Mutating a minibinder against a tick ribonuclease P subunit

The surface this minibinder covers combines a largely hydrophobic helical face, the edge of a beta sheet and neighbouring loops. It belongs to the putative ribonuclease P 14 subunit from hard ticks (Ixodidae), and the sequence here may be just one domain.

Target sequence: MANPKNNFHIVCRPQYVYMDASLNFEEPQEDIDASIFKFVIVQALKKLFGEVGASVTVDVLRFRESDLRAYLRVRSSNLVRLWSSLTLASSYNGKPCFFRIYKVKLLLQPF

Starting binder, 90 residues: GSREIRLSPKKTRKSDGSAKLSFQIISENGRTKATIRVYIKDGKATTSMSTTSDDDEERFIVEIARDLEKLVADPRVLEAIKEALEEVED

Predicted structure:
Amino acid sequence: MANPKNNFHIVCRPQYVYMDASLNFEEPQEDIDASIFKFVIVQALKKLFGEVGASVTVDVLRFRESDLRAYLRVRSSNLVRLWSSLTLASSYNGKPCFFRIYKVKLLLQPF
Amino acid sequence: GSREIRLSPKKTRKSDGSAKLSFQIISENGRTKATIRVYIKDGKATTSMSTTSDDDEERFIVEIARDLEKLVADPRVLEAIKEALEEVED
Repeated sequence: MANPKNNFHIVCRPQYVYMDASLNFEEPQEDIDASIFKFVIVQALKKLFGEVGASVTVDVLRFRESDLRAYLRVRSSNLVRLWSSLTLASSYNGKPCFFRIYKVKLLLQPF
Repeated sequence: GSREIRLSPKKTRKSDGSAKLSFQIISENGRTKATIRVYIKDGKATTSMSTTSDDDEERFIVEIARDLEKLVADPRVLEAIKEALEEVED
């Protein structure tokens, strides 16, 4: 049964998804590490969703300091909260910034 | 392998205080698209969803769209979205 029309498990919702995103400041910032990168994300979630946003677990994976880019692992049920929060974020600590979201992967392959 | 989706948000704020948030979700192969539109006016949200595929194999995309519809039905969430969209210029 290679590809049946009754696809009882083919379209299962994944437990985790991986968002490829970068943080971009209008004025370049020094010394942004993974912890600060995550804090900006948490603040964006909290600004949009309050305590619901504060409860979203976001794991920052493969953080690259040169362009502030990482994979963000979240439960699939929180993808929309994360996506909307990052899309609407416009500043951090009074400094203009934005997130660029490149793609969402359902699996993260080793390199 | 990896399966991926593209998220193409567009946000617009109009001078009458209304706002539109449009999400387009496209499967890796481009054959399945879902578009979710959230219109916020006078503190109320209306949503619409359209898709170009009935294929059950893209159920994850439909579930993402329905998650958005459920999320924006919460009045607290709608108010937060409205406040965030006030920072966006047309």

The binder meets this surface with two strands, two helices and its N-terminal loop. All structures and changes in binding here are computed, and none has been checked by experiment. Each variant is made from and compared with the baseline, meaning the best design so far. Mutations are always in the binder.

The first variant combines K11L and F60T. K11, on the first strand, hydrogen bonds to the backbone of target T87, while F60, on the first helix, rests against target R13, P14 and L106. This variant is predicted to bind far more weakly than the baseline. No reliable binding pose emerges. Leucine cannot make the side-chain hydrogen bond and threonine covers much less surface than phenylalanine, so either could be responsible.

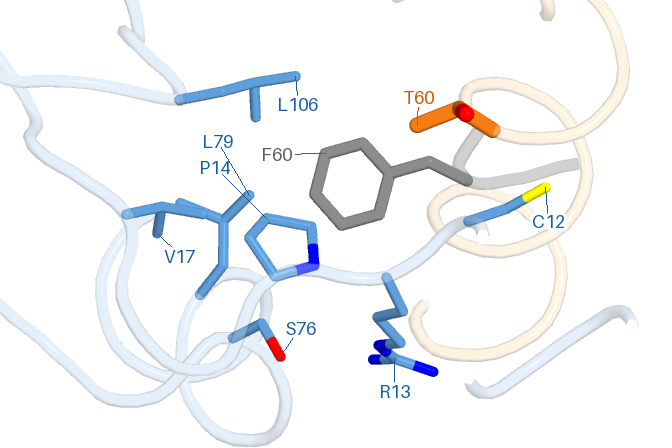
F60T near target R13, P14 and L106, with the old side chain gray, the new one orange and target residues blue. Dashes in these pictures mark polar contacts in a single prediction; the text goes by what most predictions agree on, which may be fewer bonds.

Next come two loop mutations, R3L and D56S. R3 lies against target L106 and shares a backbone hydrogen bond with it, while D56 only grazes target V11. This variant would be expected to bind about as tightly as the baseline, and it is not kept. L3 now contacts target V104 instead, S56 has no lasting partner, and binder K11 stops packing against target T87. Neither original side chain seems essential.

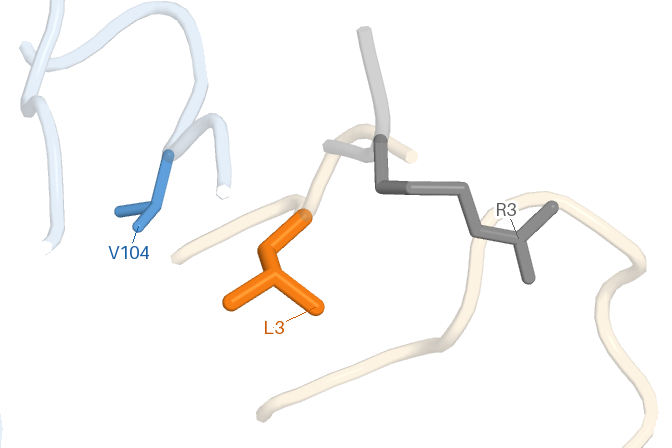
R3L beside target V104, with the old binder superimposed on the new pose.

I5V and V77L alter two hydrophobic contacts. I5, on the first strand, touches target V104 and pairs with its backbone, and V77, on the second helix, meets target F49. With these mutations, predicted binding gets worse. The complex is too uncertain to interpret, but even one carbon removed or added may spoil a close fit.

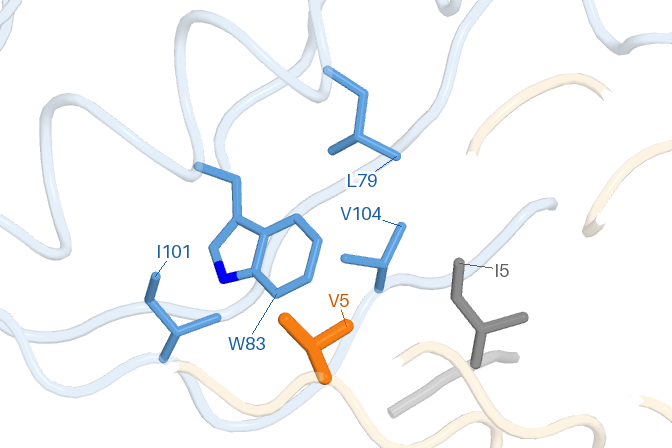
I5V near target L79, W83, I101 and V104, with the variant superimposed on the earlier pose.

L71F enlarges a first-helix residue that sits among target F49, V80 and R81. The variant is predicted to show weaker binding than the baseline. Its placement is unresolved, though a plausible reading is that a rigid ring fits this spot less well than leucine.

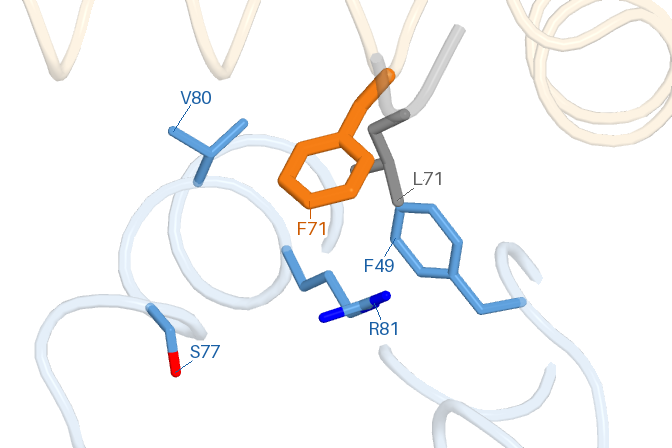
L71F among target F49, S77, V80 and R81.

E4G and D67Q each replace an acid. E4 forms a salt bridge with target K103, and D67 forms one with target R13. The pair would be expected to bind more weakly than the baseline. There is no dependable pose, but neither replacement can form a salt bridge, and glycine may also loosen the first strand.

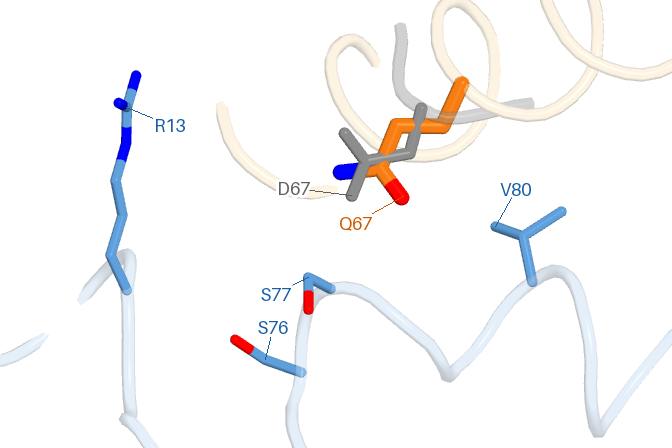
D67Q near target R13, S76, S77 and V80.

I5R changes only the strand residue lying against target V104. When it comes to this mutation, modelled binding gets worse, with no clear docking arrangement. Arginine can still make backbone hydrogen bonds, so the likelier problem is a long, charged side chain in hydrophobic surroundings.

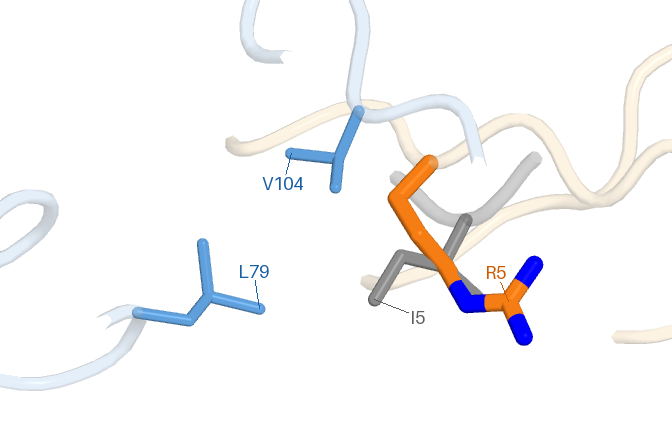
I5R beside target L79 and V104.

S8H changes a first-strand residue that only brushes target W83. This variant is predicted to bind on par with the baseline, which stays as it is. Histidine makes the same glancing contact, and binder K11 loses its packing against target L88. Side chains alternate sides along a strand, so position 8 probably points away from the interface.

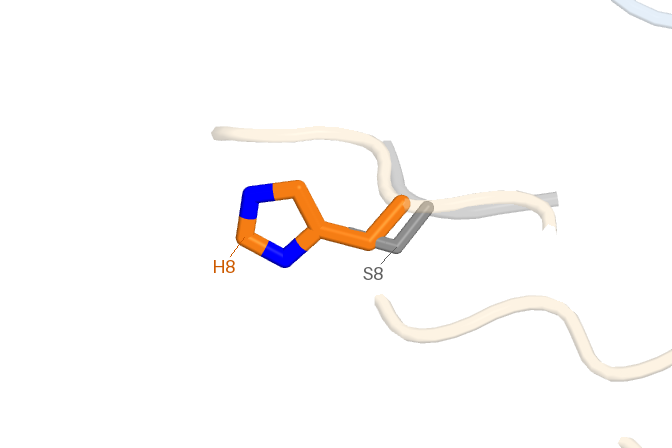
S8H, with no target residue close enough to be drawn.

I5L is paired with F23E. I5 adjoins target V104, and F23, on the second strand, lies over target W83 and S84. Compared with the baseline, the expected result is weaker binding. The binder finds no convincing position. Putting a carboxylate against tryptophan looks costly, although this pair alone cannot separate the two mutations.

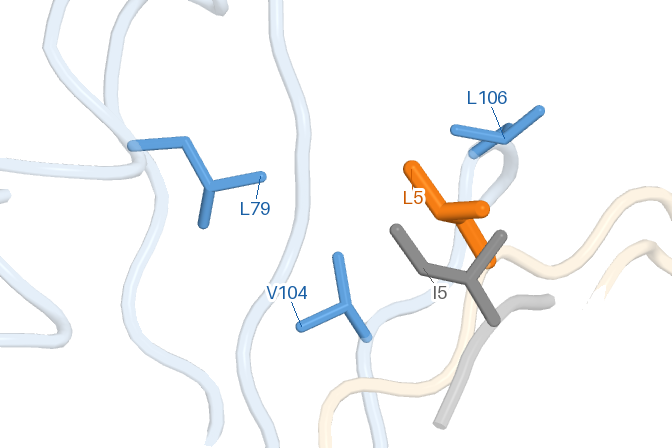
I5L near target L79, V104 and L106.

R3L and F60T both alter neighbours of target L106, with F60 also covering target R13 and P14. For this combination, predicted binding gets worse, and the new contacts cannot be assigned. Since R3L is tolerated alongside D56S, suspicion falls on the loss of the ring at position 60.

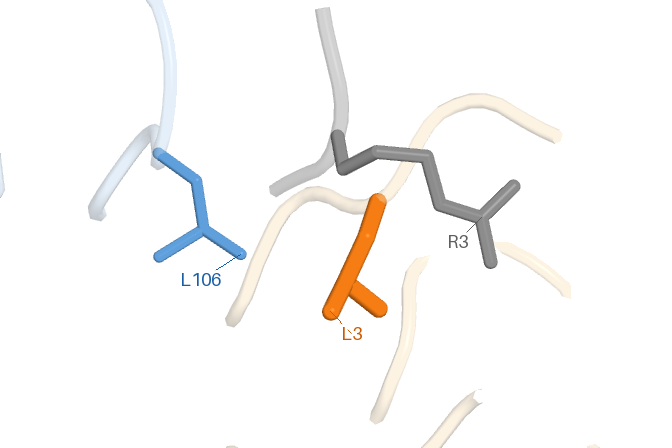
R3L beside target L106.

D67H and L85I affect one helix each. D67 pairs with target R13 and touches target V80, while L85 meets target L88. The variant is predicted to bind more weakly than the baseline. No trustworthy complex results. Histidine, being mostly neutral, is probably a poor partner for arginine, and beta-branched isoleucine may suit the helix less than leucine does.

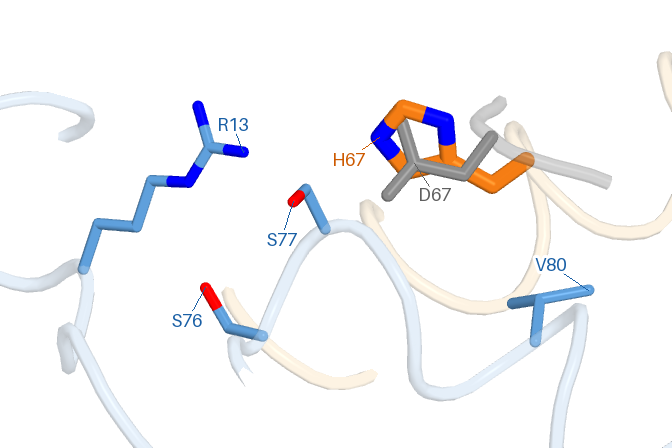
D67H near target R13, S76, S77 and V80.

I64F and L71S both lie on the first helix, where I64 contacts target L79 and L71 contacts target F49, V80 and R81. This variant would be expected to hold the target more weakly than the baseline does. Its pose is uncertain, but the ring could crowd one site while serine leaves the other underfilled.

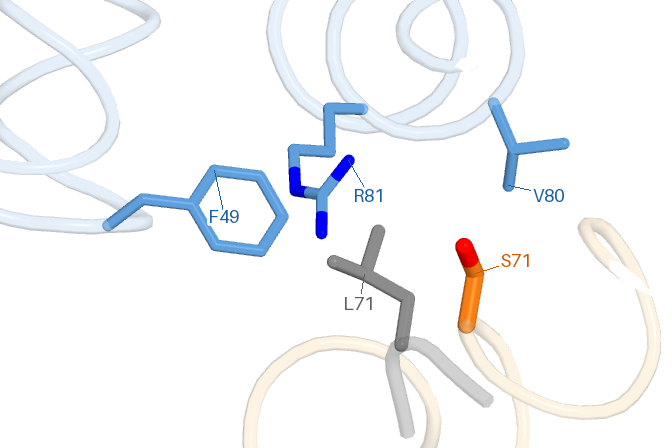
L71S among target F49, V80 and R81.

E58I changes a loop residue that skims target V11, and D67A replaces the partner of target R13. Here predicted binding gets much worse, with no well-defined complex. Glutamine, histidine and alanine at position 67 all accompany setbacks, which suggests the salt bridge matters, though each comes with a second mutation.

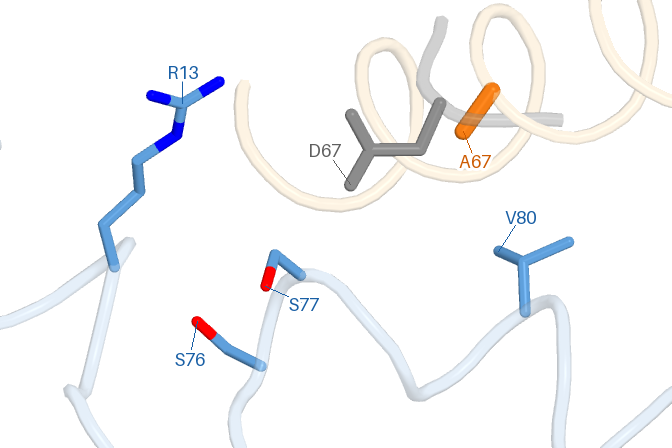
D67A near target R13, S76, S77 and V80.

I5S and F60Y each introduce a hydroxyl, one where I5 meets target V104 and one where F60 meets target R13, P14 and L106. The variant is predicted to show weaker binding than the baseline. The geometry is unresolved, but burying a hydroxyl without a hydrogen-bond partner could be unfavorable at either site.

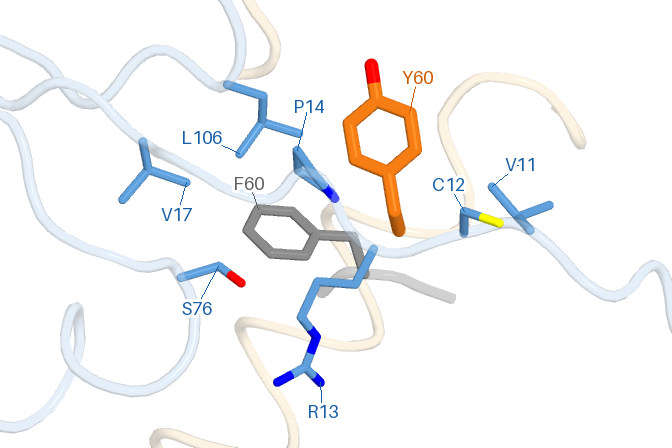
F60Y near target V11, R13, P14 and L106.

I5L now appears alone, replacing the isoleucine that touches target V104 and pairs with its backbone. This variant would be expected to bind more tightly, and it becomes the new baseline. L5 keeps the backbone hydrogen bond but no longer packs against target V104. Binder V77 gains contact with target L48, while binder K11 loses target L88. These contacts do not clearly explain the gain, though leucine's shape may let the binder settle differently. The result also points to F23E as the problem in the earlier pair.

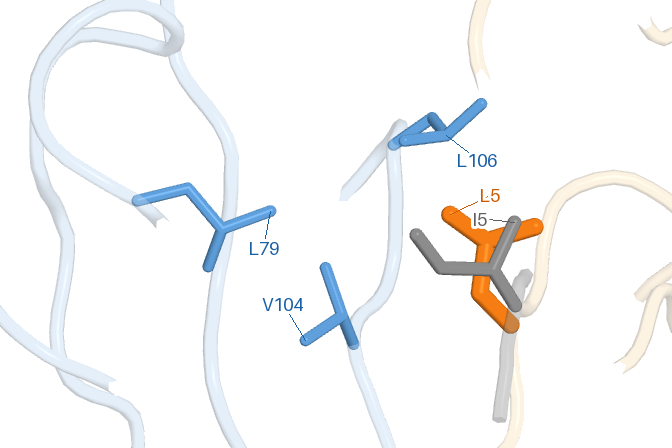
I5L near target L79, V104 and L106.

R3L and E57A are made on that background. R3 here bonds to the backbone of target L106 and leans on target L107, while E57 hardly reaches target K5. With these two, modelled binding gets worse. L3 touches target L106 without the hydrogen bond, A57 grazes target I10, and binder L68 loses contact with target W83. Those losses may account for the decline, but neither mutation can be singled out.

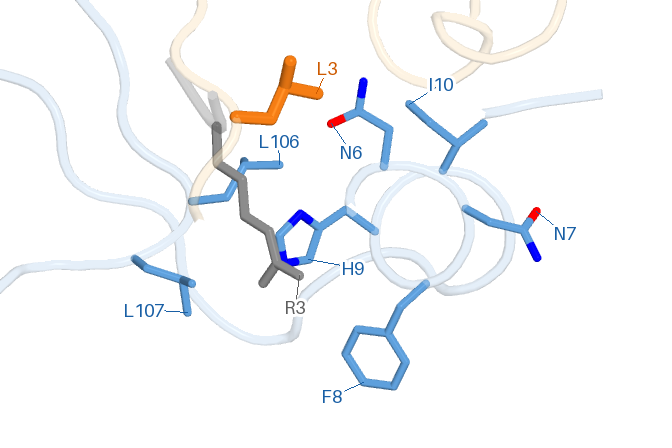
R3L near target F8, H9, I10, L106 and L107.

L7D comes with R59P. L7 nestles among target W83, I101 and V104, while R59, on the first helix, has no stable target contact. This variant is predicted to bind far more weakly than the baseline, and it yields no credible pose. Aspartate would bring charge into a hydrophobic pocket, and proline might disturb the helix.

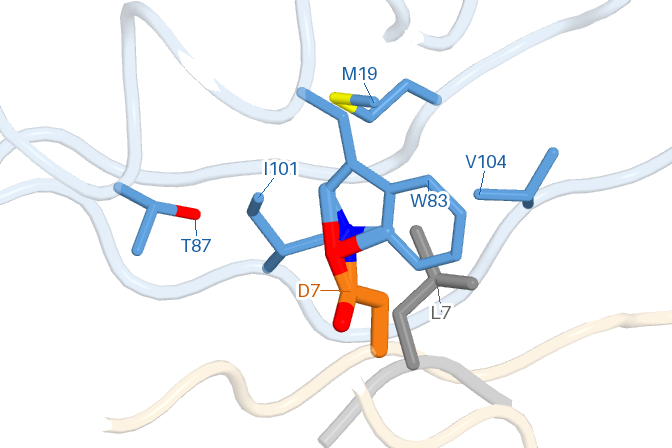
L7D among target M19, W83, T87, I101 and V104.

F23N replaces the ring that, in this baseline, covers target W83, S84 and T87. The expected result is much weaker binding. No reliable contacts can be read, but the effect belongs to this single mutation. Together with F23E, it suggests that this patch needs a broad nonpolar partner.

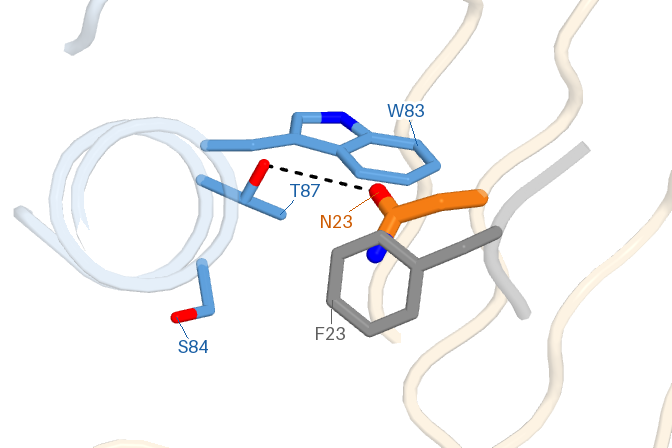
F23N beside target W83, S84 and T87.

Q24T and A84V change a second-strand residue that only brushes target W83 and a second-helix residue resting on target L88. For this pair, predicted binding gets better, and both join I5L in the baseline. The contact partners are unchanged, so they do not explain it. Valine may cover the target leucine more fully, or threonine may stabilize the strand.

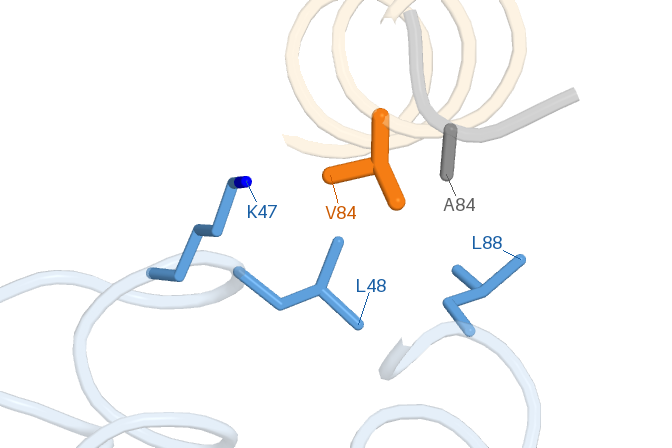
A84V near target K47, L48 and L88.

R3L is then combined with P9S. R3 shares a backbone hydrogen bond with target L106, and P9, in the first strand, sits against target T87. The variant is predicted to show far stronger binding than the baseline, and both mutations are kept. L3 retains the backbone bond and adds packing against target L107, while S9 both touches target T87 and hydrogen bonds to it. Serine also restores the backbone NH that proline lacks, which may help the strand. R3L brings no gain in its other pairings, making P9S the likelier contributor, but neither is tested alone.

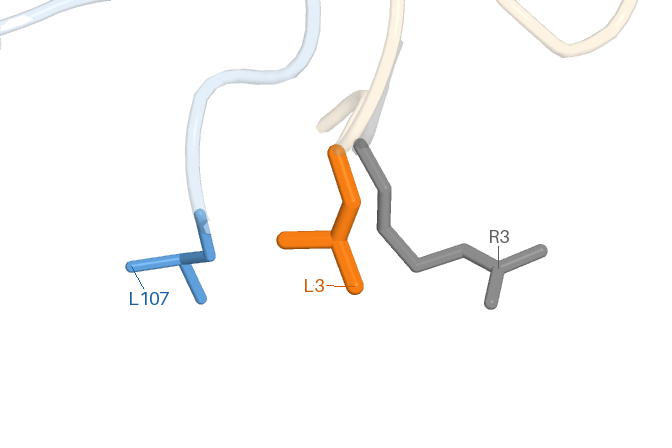
R3L beside target L107.

The best design carries R3L, I5L, P9S, Q24T and A84V. Its interface is confidently modelled, and it is predicted to bind far better than the starting design.

Final sequence: GSLELRLSSKKTRKSDGSAKLSFTIISENGRTKATIRVYIKDGKATTSMSTTSDDDEERFIVEIARDLEKLVADPRVLEAIKEVLEEVED

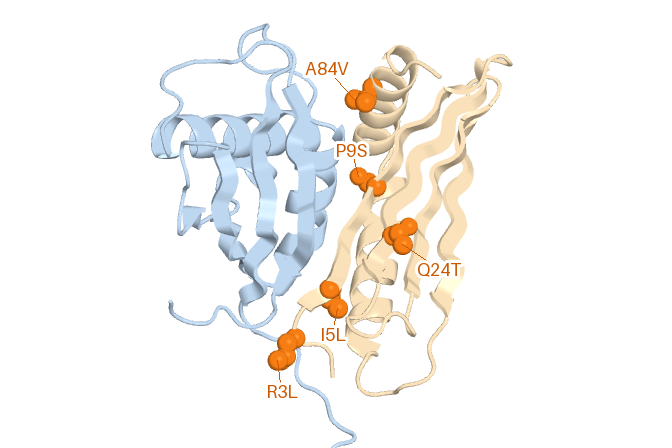
The whole final complex, with the target pale blue, the binder pale orange and side chains that differ from the start as orange spheres.

For this target, the predictions favor hydrophobic cover around its W83, supplied by binder L7, F23, I25 and L68, with the clearest evidence for the ring at position 23. They also favor backbone pairing with target V104 and L106 through binder positions 5 and 3. Leucine is the best residue tried at 5 and is accommodated at 3. Elsewhere the preferred binder keeps phenylalanine at 60 and aliphatic residues at 64 and 71, and places L21, I81 and V84 against target L88.

The favored polar residues have specific partners. Binder S9 and K11 hydrogen bond to target T87, while binder E4 and D67 pair with target K103 and R13, respectively, although the evidence for all four comes from double mutations. The predictions argue against removing those acids, placing charged or small polar side chains at binder positions 5, 7, 23 or 60, and enlarging binder L71 to phenylalanine.